# Side-chain preferences of a minibinder against an M48 family metallopeptidase

A helical phenylalanine offers its aromatic ring at the center of the site considered here, on an M48 family metallopeptidase from the Terrabacteria group. Neighboring valines extend the nonpolar surface, with charged residues and loops around it. The binder is a three-helix protein of 68 residues.

Target sequence: MSLLIMPNGRVRPRREALQLAEEPHFDPRHVRRVVAAFEREANRAPSMVLSVRSDLPGFKVADARRALTGLPSPGDYAVVIKPLRFRTRPHLSGLCEFDLGRIIVRVPEPFRPFDELVYVSARRKPGGGMRFAWLAEKVRFRSRRDVIRFIYCHEWLHWYLREMQGRRSGAETACDRFALRNFRRRSVTVDDALEALRGTRTQPVPEAYRLAA

Starting binder sequence: MFDVPDVKDPEDKAAFIIRTIRRIVEDGRRAGKSRDQLADLVEEFYYDASKKYGGDVEEVFNSILEAL

In silico complex, binder last:
Amino acid sequence: MSLLIMPNGRVRPRREALQLAEEPHFDPRHVRRVVAAFEREANRAPSMVLSVRSDLPGFKVADARRALTGLPSPGDYAVVIKPLRFRTRPHLSGLCEFDLGRIIVRVPEPFRPFDELVYVSARRKPGGGMRFAWLAEKVRFRSRRDVIRFIYCHEWLHWYLREMQGRRSGAETACDRFALRNFRRRSVTVDDALEALRGTRTQPVPEAYRLAA
Amino acid sequence: MFDVPDVKDPEDKAAFIIRTIRRIVEDGRRAGKSRDQLADLVEEFYYDASKKYGGDVEEVFNSILEAL
């Protein structure tokens, strides 16, 4: 069993292992032992059971896994389903947290079907310096499954750009376009993502963040 | 120099630390870095993370070692 991966695929320290440390200290031998442990883990074939957590009332992990069926894997990222509190009307809310390795999907609670404008492209208007024309589509979300799949697709493409392509994740209209095209489909692949990205410009991740590339 | 997020939850701190170490090792090995180079990077991370998380970083490292 990997010492750094919980049975559900999440990585966390054991509670009892958080014993009191009287004072911080650095020991180069400890760092080398830690590196050696992670090298051994890296040599093993990865076991990529999708880590899923649900904080949504009455919506279990099994329900979340079913909602994500047929969608591409986020590698070692966890998926966390959370309730979305709102004042006046439900909306879409998601996040790909690169530093913590997780995709957050917020689902309006209580849930009722709603419409949202989804912006799938933007073009700079001729002769108008900073002016843009956006192409938007009105999308109806009839179920929590629709919301989860749409948001996951959107955030997954941010993951793909960052982790698989080494690119900045600022392609919002491409992410919405990918989600709009695919969130109701039974099977969605990397090729579907590449199609949605066609013609989209991205920039490399800043050098300070790309430690080993 | 590593970019360390402002998180407060001890479990999120630990997750970030462990994930970062894994990335340093996996990406560094893919780039052909030696074990000594990997150790230097992890050491740099240890100091950078300790600036924001204090002794919590050492506690996570010790937890890793105890699990071996």
């Amino acid at each position: 069993m990997s010492l750094l991966i919980m049975p559900n695929g999440r990585v966390r320290p054991r509670r009892e292992a958080l014993q009191l440390a009287e004072e911080p200290h650095f020991d180069p031998r400890h760092v080398r032992r830690v590196v050696a442990a992670f090298e051994r883990e890296a040599n093993r074939a990865p076991s990529m059971v999708l880590s899923v957590r649900s904080d949504l009332p009455g919506f279990k992990v099994a329900d979340a896994r079913r909602a994500l069926t047929g969608l591409p894997s986020p590698g070692d990222y966890a998926v966390v389903i959370k309730p979305l509190r709102f004042r006046t009307r439900p909306h879409l809310s998601g996040l790909c947290e690169f530093d913590l390795g997780r995709i957050i999907v917020r689902v309006p609670e209580p849930f009722r079907p709603f419409d949202e404008l989804v912006y799938v492209s933007a073009r700079r208007k001729p002769g108008g310096g900073m002016r843009f024309a956006w192409l938007a589509e009105k999308v109806r979300f009839r179920s929590r499954r629709d919301v989860i799949r749409f948001i996951y697709c959107h955030e997954w493409l941010h993951w793909y750009l960052r982790e698989m392509q080494g690119r900045r994740s600022g392609a919002e209209t491409a992410c919405d376009r990918f989600a709009l095209r695919n969130f109701r489909r039974r099977s969605v692949t990397v090729d579907d993502a590449l199609e949605a990205l066609r013609g989209t410009r991205t920039q490399p991740v800043p050098e300070a963040y790309r430690l080993a590339a | 120099m590593f970019d360390v997020p402002d998180v407060k939850d001890p479990e999120d701190k630990a997750a970030f630390i462990i994930r970062t170490i894994r990335r340093i090792v996996e990406d560094g090995r893919r780039a052909g870095k030696s074990r000594d180079q990997l150790a230097d990077l992890v050491e740099e991370f240890y100091y950078d993370a300790s600036k924001k998380y204090g002794g919590d970083v050492e506690e996570v490292f010790n937890s890793i070692l105890e699990a071996l």

All structures and outcomes below are computational predictions, and none has been checked by experiment. Each step applies one or more swaps to the working design, the best variant up to that point, and is compared with it. Swaps always refer to the binder, and target residues are identified as such.

## Helix 1 and the surrounding positions

In step 1, Arg19Leu underperforms in silico and is not kept. Arg19, on helix 1, packs against target Tyr77 and Gly101, hydrogen-bonds to target Tyr77 and the Phe98 backbone, and forms a salt bridge with target Glu163. The leucine variant cannot be placed reliably on the target. A purely aliphatic side chain makes none of those polar interactions, which may explain the result.

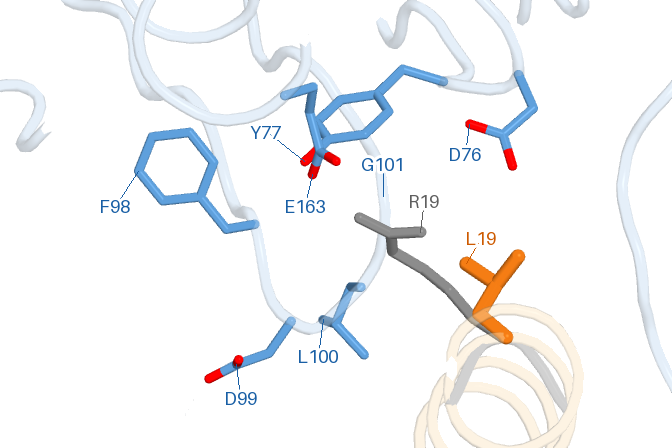
Arg19Leu is overlaid on the earlier pose near target Tyr77, Phe98 and Glu163, with the old side chain gray, the new one orange and target residues blue. Dashes in these pictures mark polar contacts in a single prediction; the text follows the consensus of the predictions, so the two can differ.

Step 2, Asp36Tyr + Ser63Tyr, is computed to be unfavorable and is dropped. Asp36 on helix 2 pairs with target Arg32, whereas Ser63 on helix 3 has no persistent partner. The variant's binding mode is uncertain. Losing the charge pair is a plausible cost, but the effects of the two tyrosines cannot be separated.

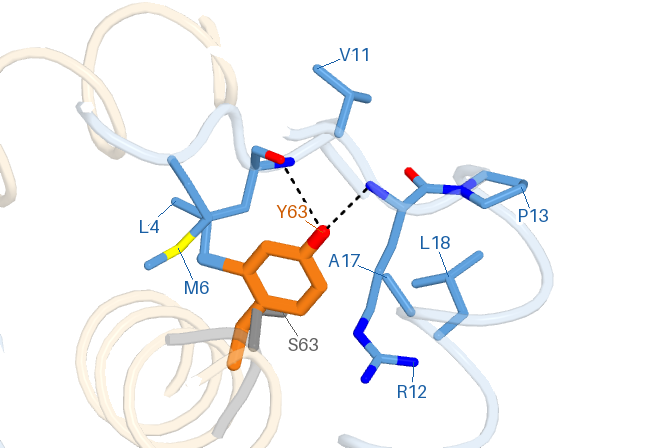
Ser63Tyr is shown with target residues including Leu4, Met6, Val11 and Pro13.

Pro5His + Ala15Val, in step 3, is expected to hurt and is also discarded. The loop residue Pro5 rests against target Asp99, while Ala15 on helix 1 makes no steady contact. No dependable pose emerges after the swaps, so a more flexible loop and crowding at position 15 are only possibilities.

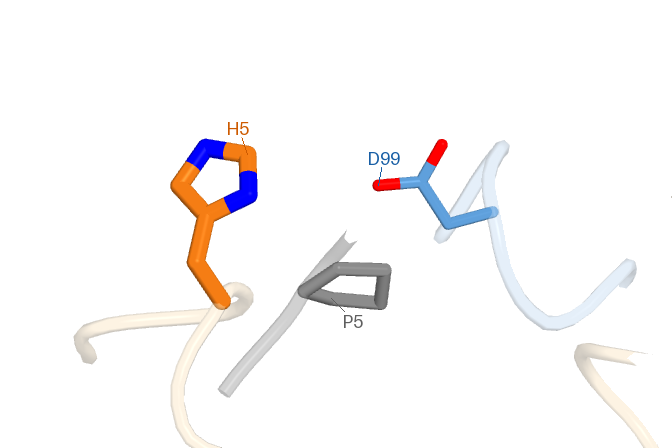
Pro5His is superimposed on the earlier pose beside target Asp99.

With Val42Phe in step 4, the design is expected to be a weaker binder, and the starting sequence stays in place. Val42 on helix 2 fits against target Val31 and Val35, but the variant lacks a well-defined orientation. The phenyl ring is probably too bulky for this close meeting of helices.

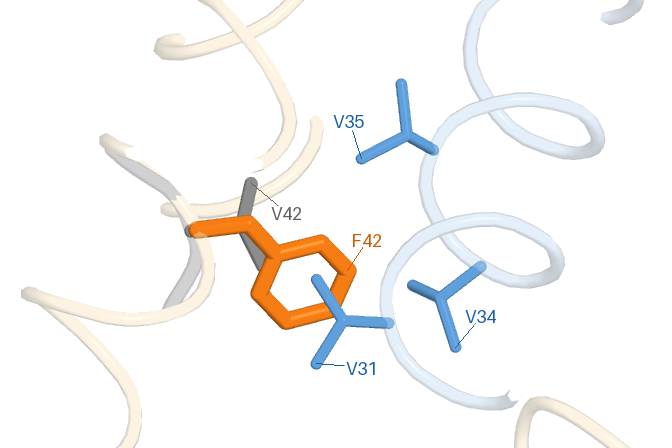
Val42Phe is overlaid on the earlier pose with target Val31, Val34 and Val35.

Step 5, Arg19His + Ile64Val, outperforms the starting sequence in silico and becomes the working design. His19 retains the packing against target Tyr77 and Gly101 and the hydrogen bond to the target Phe98 backbone. It also reaches target Leu100, while giving up the target Tyr77 hydrogen bond and Glu163 salt bridge. Val64 on helix 3 meets target Val34 and Phe38, as isoleucine does.

The binder also shifts: Glu11 pairs with target Arg53, Ala15 meets target Leu100, Arg22 lies against target Asp76, and Pro5 leaves target Asp99. A compact ring that can both pack and hydrogen-bond may suit position 19, although neither swap is tested alone.

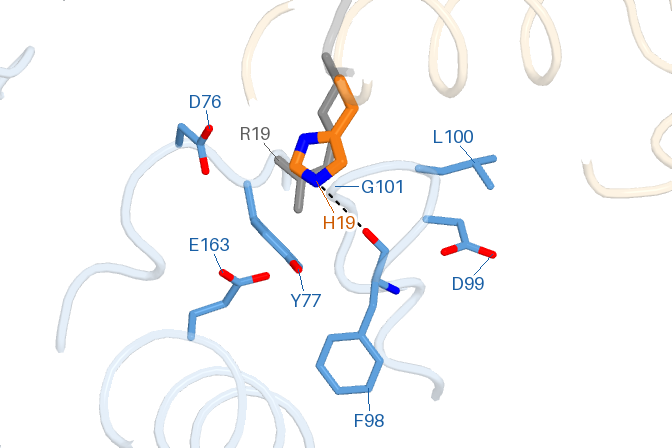
Arg19His is shown among target Tyr77, Phe98, Leu100, Gly101 and Glu163.

In step 6, Phe16Thr + Ile18Arg is far inferior by the score and is rejected. On helix 1 of the working design, Phe16 lies against target Asp99 and Ile18 against target Phe38, the central aromatic residue. The variant yields no trustworthy complex. Shrinking one hydrophobic side chain and putting a charge in place of the other could each disrupt the packing.

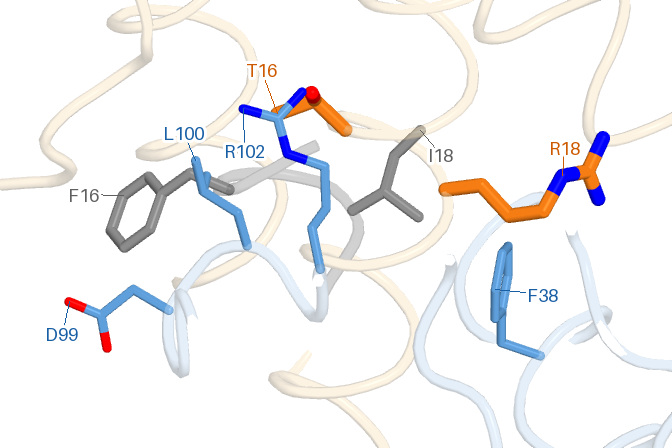
Phe16Thr + Ile18Arg is shown with target Phe38, Asp99, Leu100 and Arg102.

## Helix 2 beside target Phe26 and Val31

Glu43Met, in step 7, is computed to be unfavorable and is not retained. Both glutamate and methionine touch target Val31 from helix 2, so the contacts do not explain the difference.

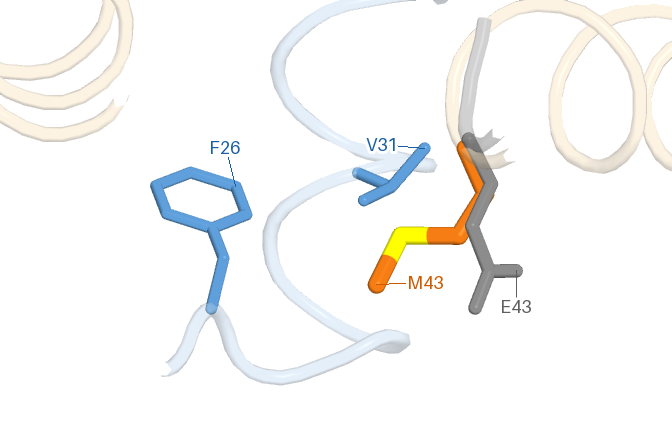
Glu43Met is shown beside target Phe26 and Val31.

In step 8, Glu43Gln is about level by the score, and the working design keeps Glu43. Glutamine leaves target Val31 to lie against target His25 and Phe26, hydrogen-bonding to the latter's backbone. Binder Tyr46 and Tyr47 gain contacts with target Pro24 and Glu23, respectively. Other changes may offset these gains: Arg35 approaches the like-charged target Arg32, Arg23 loses a salt bridge to target Asp76, and Phe61 leaves target Val34.

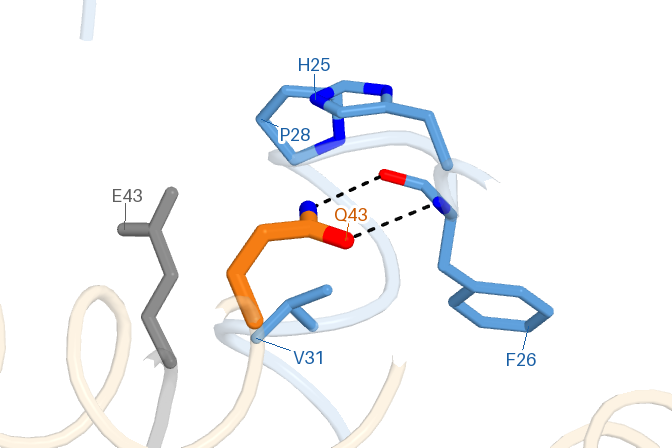
Glu43Gln is shown with target His25, Phe26, Pro28 and Val31.

## The polar face of helix 1 and the C-terminal end

Step 9, His19Asn + Leu68Ala, underperforms by a wide margin in silico and is set aside. It replaces the ring lying against target Tyr77, Leu100 and Gly101, and trims the terminal leucine that touches target Ala37. The resulting pose is unreliable. Asparagine can still hydrogen-bond but offers less surface than histidine, so reduced packing at either position may be responsible.

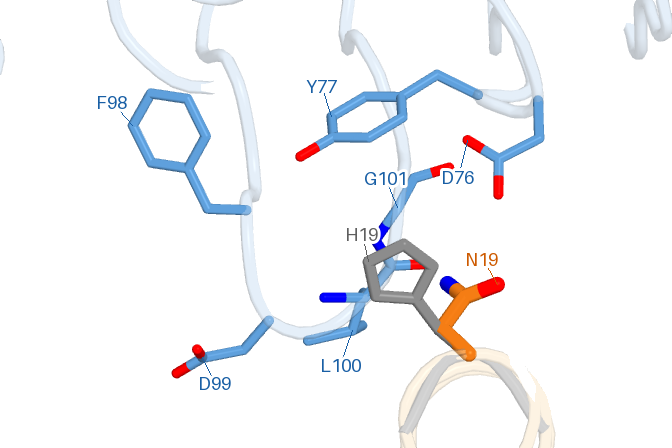
His19Asn is laid over the earlier pose near target Tyr77, Phe98, Leu100 and Gly101.

With Glu26Arg in step 10, the design is expected to be a stronger binder, and the swap is carried forward. Glu26 on helix 1 holds a negative charge close to target Asp76, whereas arginine forms a salt bridge with it. The pose adjusts, and binder Arg23 gives up its own bridge to that aspartate. This swap is made alone, and turning repulsion into attraction is the likely reason for its benefit.

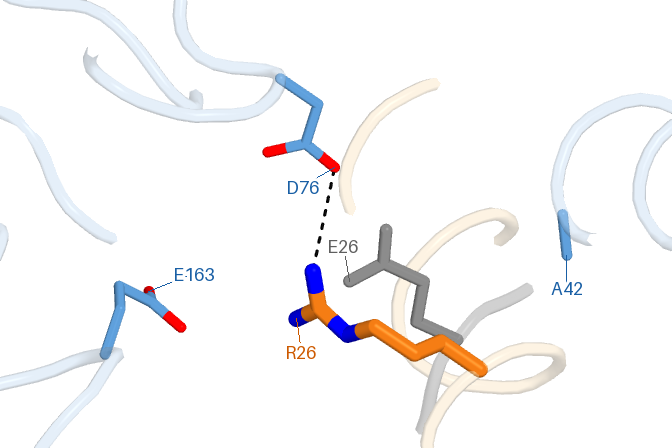
Glu26Arg is shown with target Ala42, Asp76 and Glu163.

Val64Met + Glu66Tyr, in step 11, is computed to be roughly neutral and is not adopted. On helix 3, Met64 covers target Val34 and Phe38 just as valine does. Glu66 has no regular partner, and tyrosine there only grazes target Glu23. The larger side chains appear to add little useful surface.

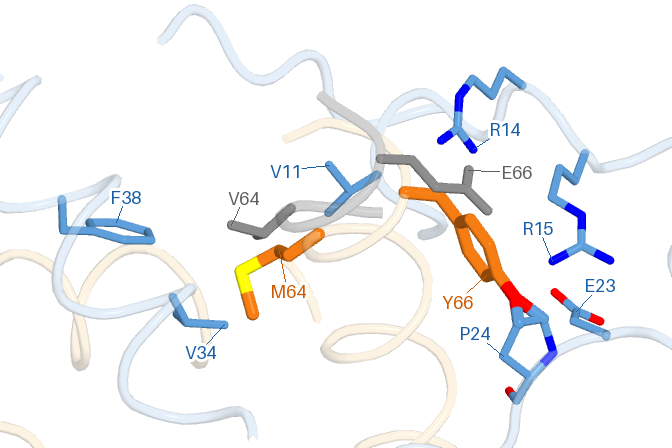
Val64Met + Glu66Tyr is shown with target residues including Glu23, Val34 and Phe38.

## The target loops and the rim of the site

In step 12, Val7Leu + Glu43Gln is superior by the score, and both swaps enter the working design. The loop residue Val7 has no steady contact, and leucine merely brushes target Leu100. Gln43 again trades target Val31 for target His25 and Phe26, including the backbone hydrogen bond. Tyr46 gains target Pro24 and His25, and Arg35 gains target Ala36, while Phe61 loses target Val34 and Val64 loses target Phe38.

Since Glu43Gln alone is about neutral in step 8, the gain could reflect Leu7, the background now containing Arg26, or a combination. These comparisons do not distinguish among them.

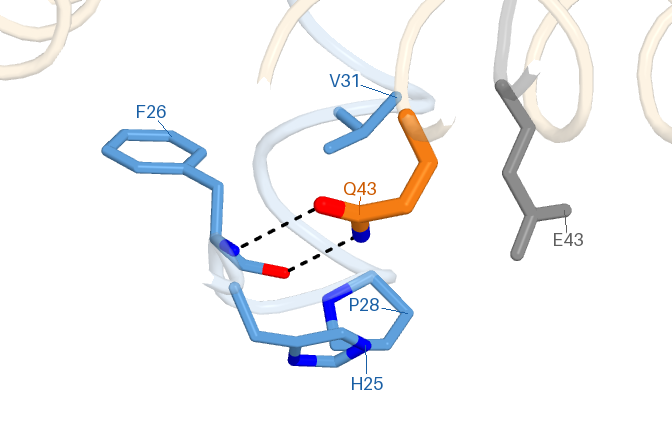
Glu43Gln is drawn beside target His25, Phe26, Pro28 and Val31.

Step 13, Gln43Ile + Phe61Arg, is expected to hurt, and neither swap is kept. Isoleucine returns position 43 to target Val31 and cannot supply the side-chain hydrogen bond. On helix 3, position 61 exchanges aromatic packing against target Phe26 for a hydrogen bond to target His30. Binder Glu58 and Leu65 also lose target Phe26, while Tyr46 trades target Pro24 for Val31 and Val64 regains target Phe38. The broad retreat from target Phe26 is a plausible cause.

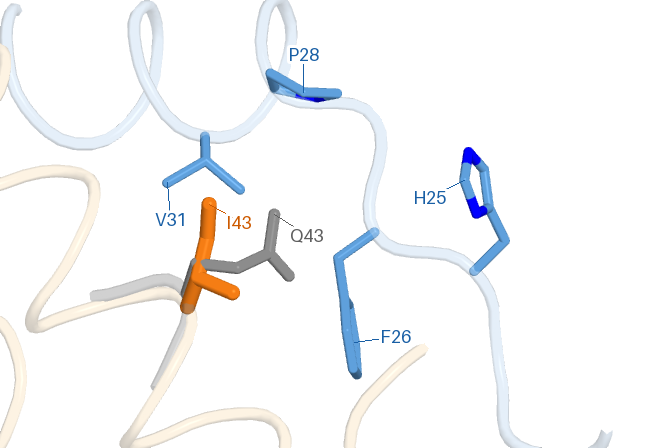
Gln43Ile is shown with target His25, Phe26, Pro28 and Val31.

Leu7Lys + Ala15Ile, in step 14, underperforms in silico, leaving the working design unchanged. Both new side chains press against target Leu100, but position 15 no longer touches target Arg102. The salt bridges from Glu11 to target Arg53 and from Asp12 to target Arg102 disappear, as does His19's contact with target Leu100. Arg22 gains a bridge to target Asp76, and Arg23 hydrogen-bonds to the target Phe98 backbone but nears the like-charged target Arg162. Added bulk or positive charge may unsettle this end of helix 1.

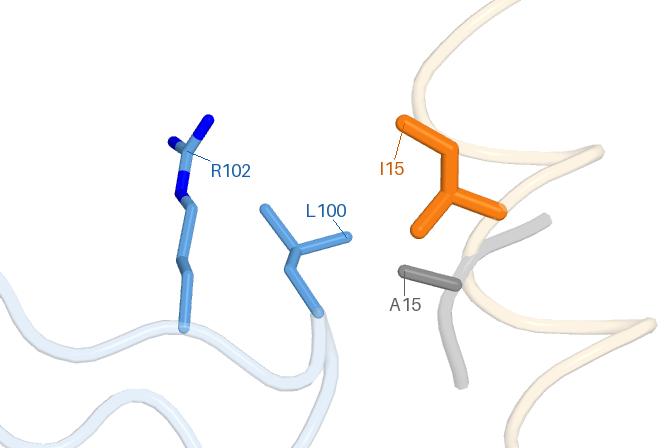
Ala15Ile is shown beside target Leu100 and Arg102.

In step 15, Arg29Gln + Glu58Trp performs about equally in silico and is not taken forward. Arg29 on helix 1 lies along target Glu39 and hydrogen-bonds to target Asn43, whereas glutamine only skims these and target Ala42. On helix 3, Glu58 touches target Phe26, but tryptophan finds no lasting partner. Val64 regains target Phe38, while Gln43 loses target His25 and Ser50 loses target Pro24. The result suggests some tolerance at these rim positions.

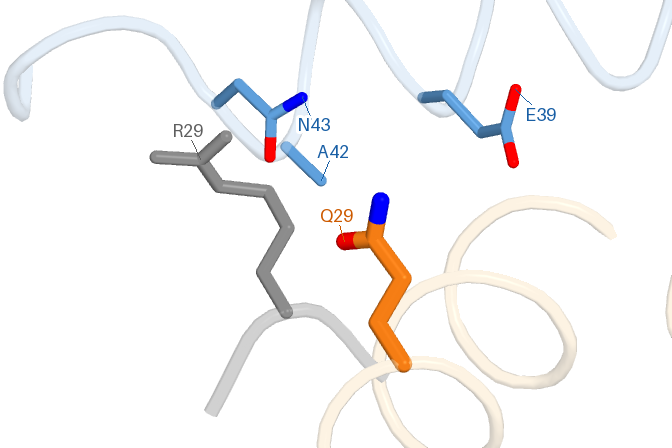
Arg29Gln is shown with target Glu39, Ala42 and Asn43.

## The interface as a whole

The best design overall comes from step 12 and carries Val7Leu + Arg19His + Glu26Arg + Glu43Gln + Ile64Val. It is far superior to the starting design by the score, and its interface is predicted with confidence.

Final binder sequence: MFDVPDLKDPEDKAAFIIHTIRRIVRDGRRAGKSRDQLADLVQEFYYDASKKYGGDVEEVFNSVLEAL

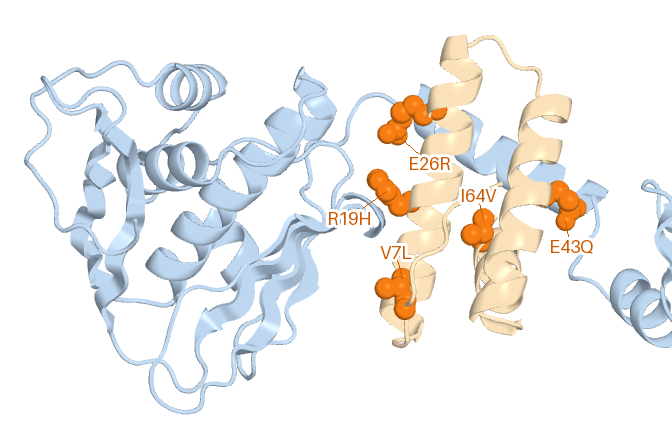
The final complex is shown with the target pale blue, the binder pale orange and the side chains that differ from the start as orange spheres.

The predictions favor a closely fitted nonpolar core, with binder Ile18, Ile21, Val25, Leu38, Val42, Val64 and Leu65 covering target Val31, Val34, Val35 and Phe38. Around target Phe98 and Leu100, they favor a small Ala15, an aromatic Phe16 and a residue at 19 that both packs and hydrogen-bonds, as histidine does. Target Phe26 is enclosed by binder Tyr46, Phe61 and Leu65, with the Gln43 amide bonding to its backbone. Several of these preferences rest on paired swaps or modelled contacts alone.

At the rim, the predictions favor complementary charge, most clearly arginine at binder position 26 opposite target Asp76. Acidic binder residues 11, 12 and 36 face target arginines, and binder arginines 22, 23 and 35 face target glutamates. Single swaps argue against leucine at 19, phenylalanine at 42 and methionine at 43. Paired swaps suggest also avoiding charge in the core, bulk at 15, smaller side chains at 16, 19 and 68, and loss of packing around target Phe26.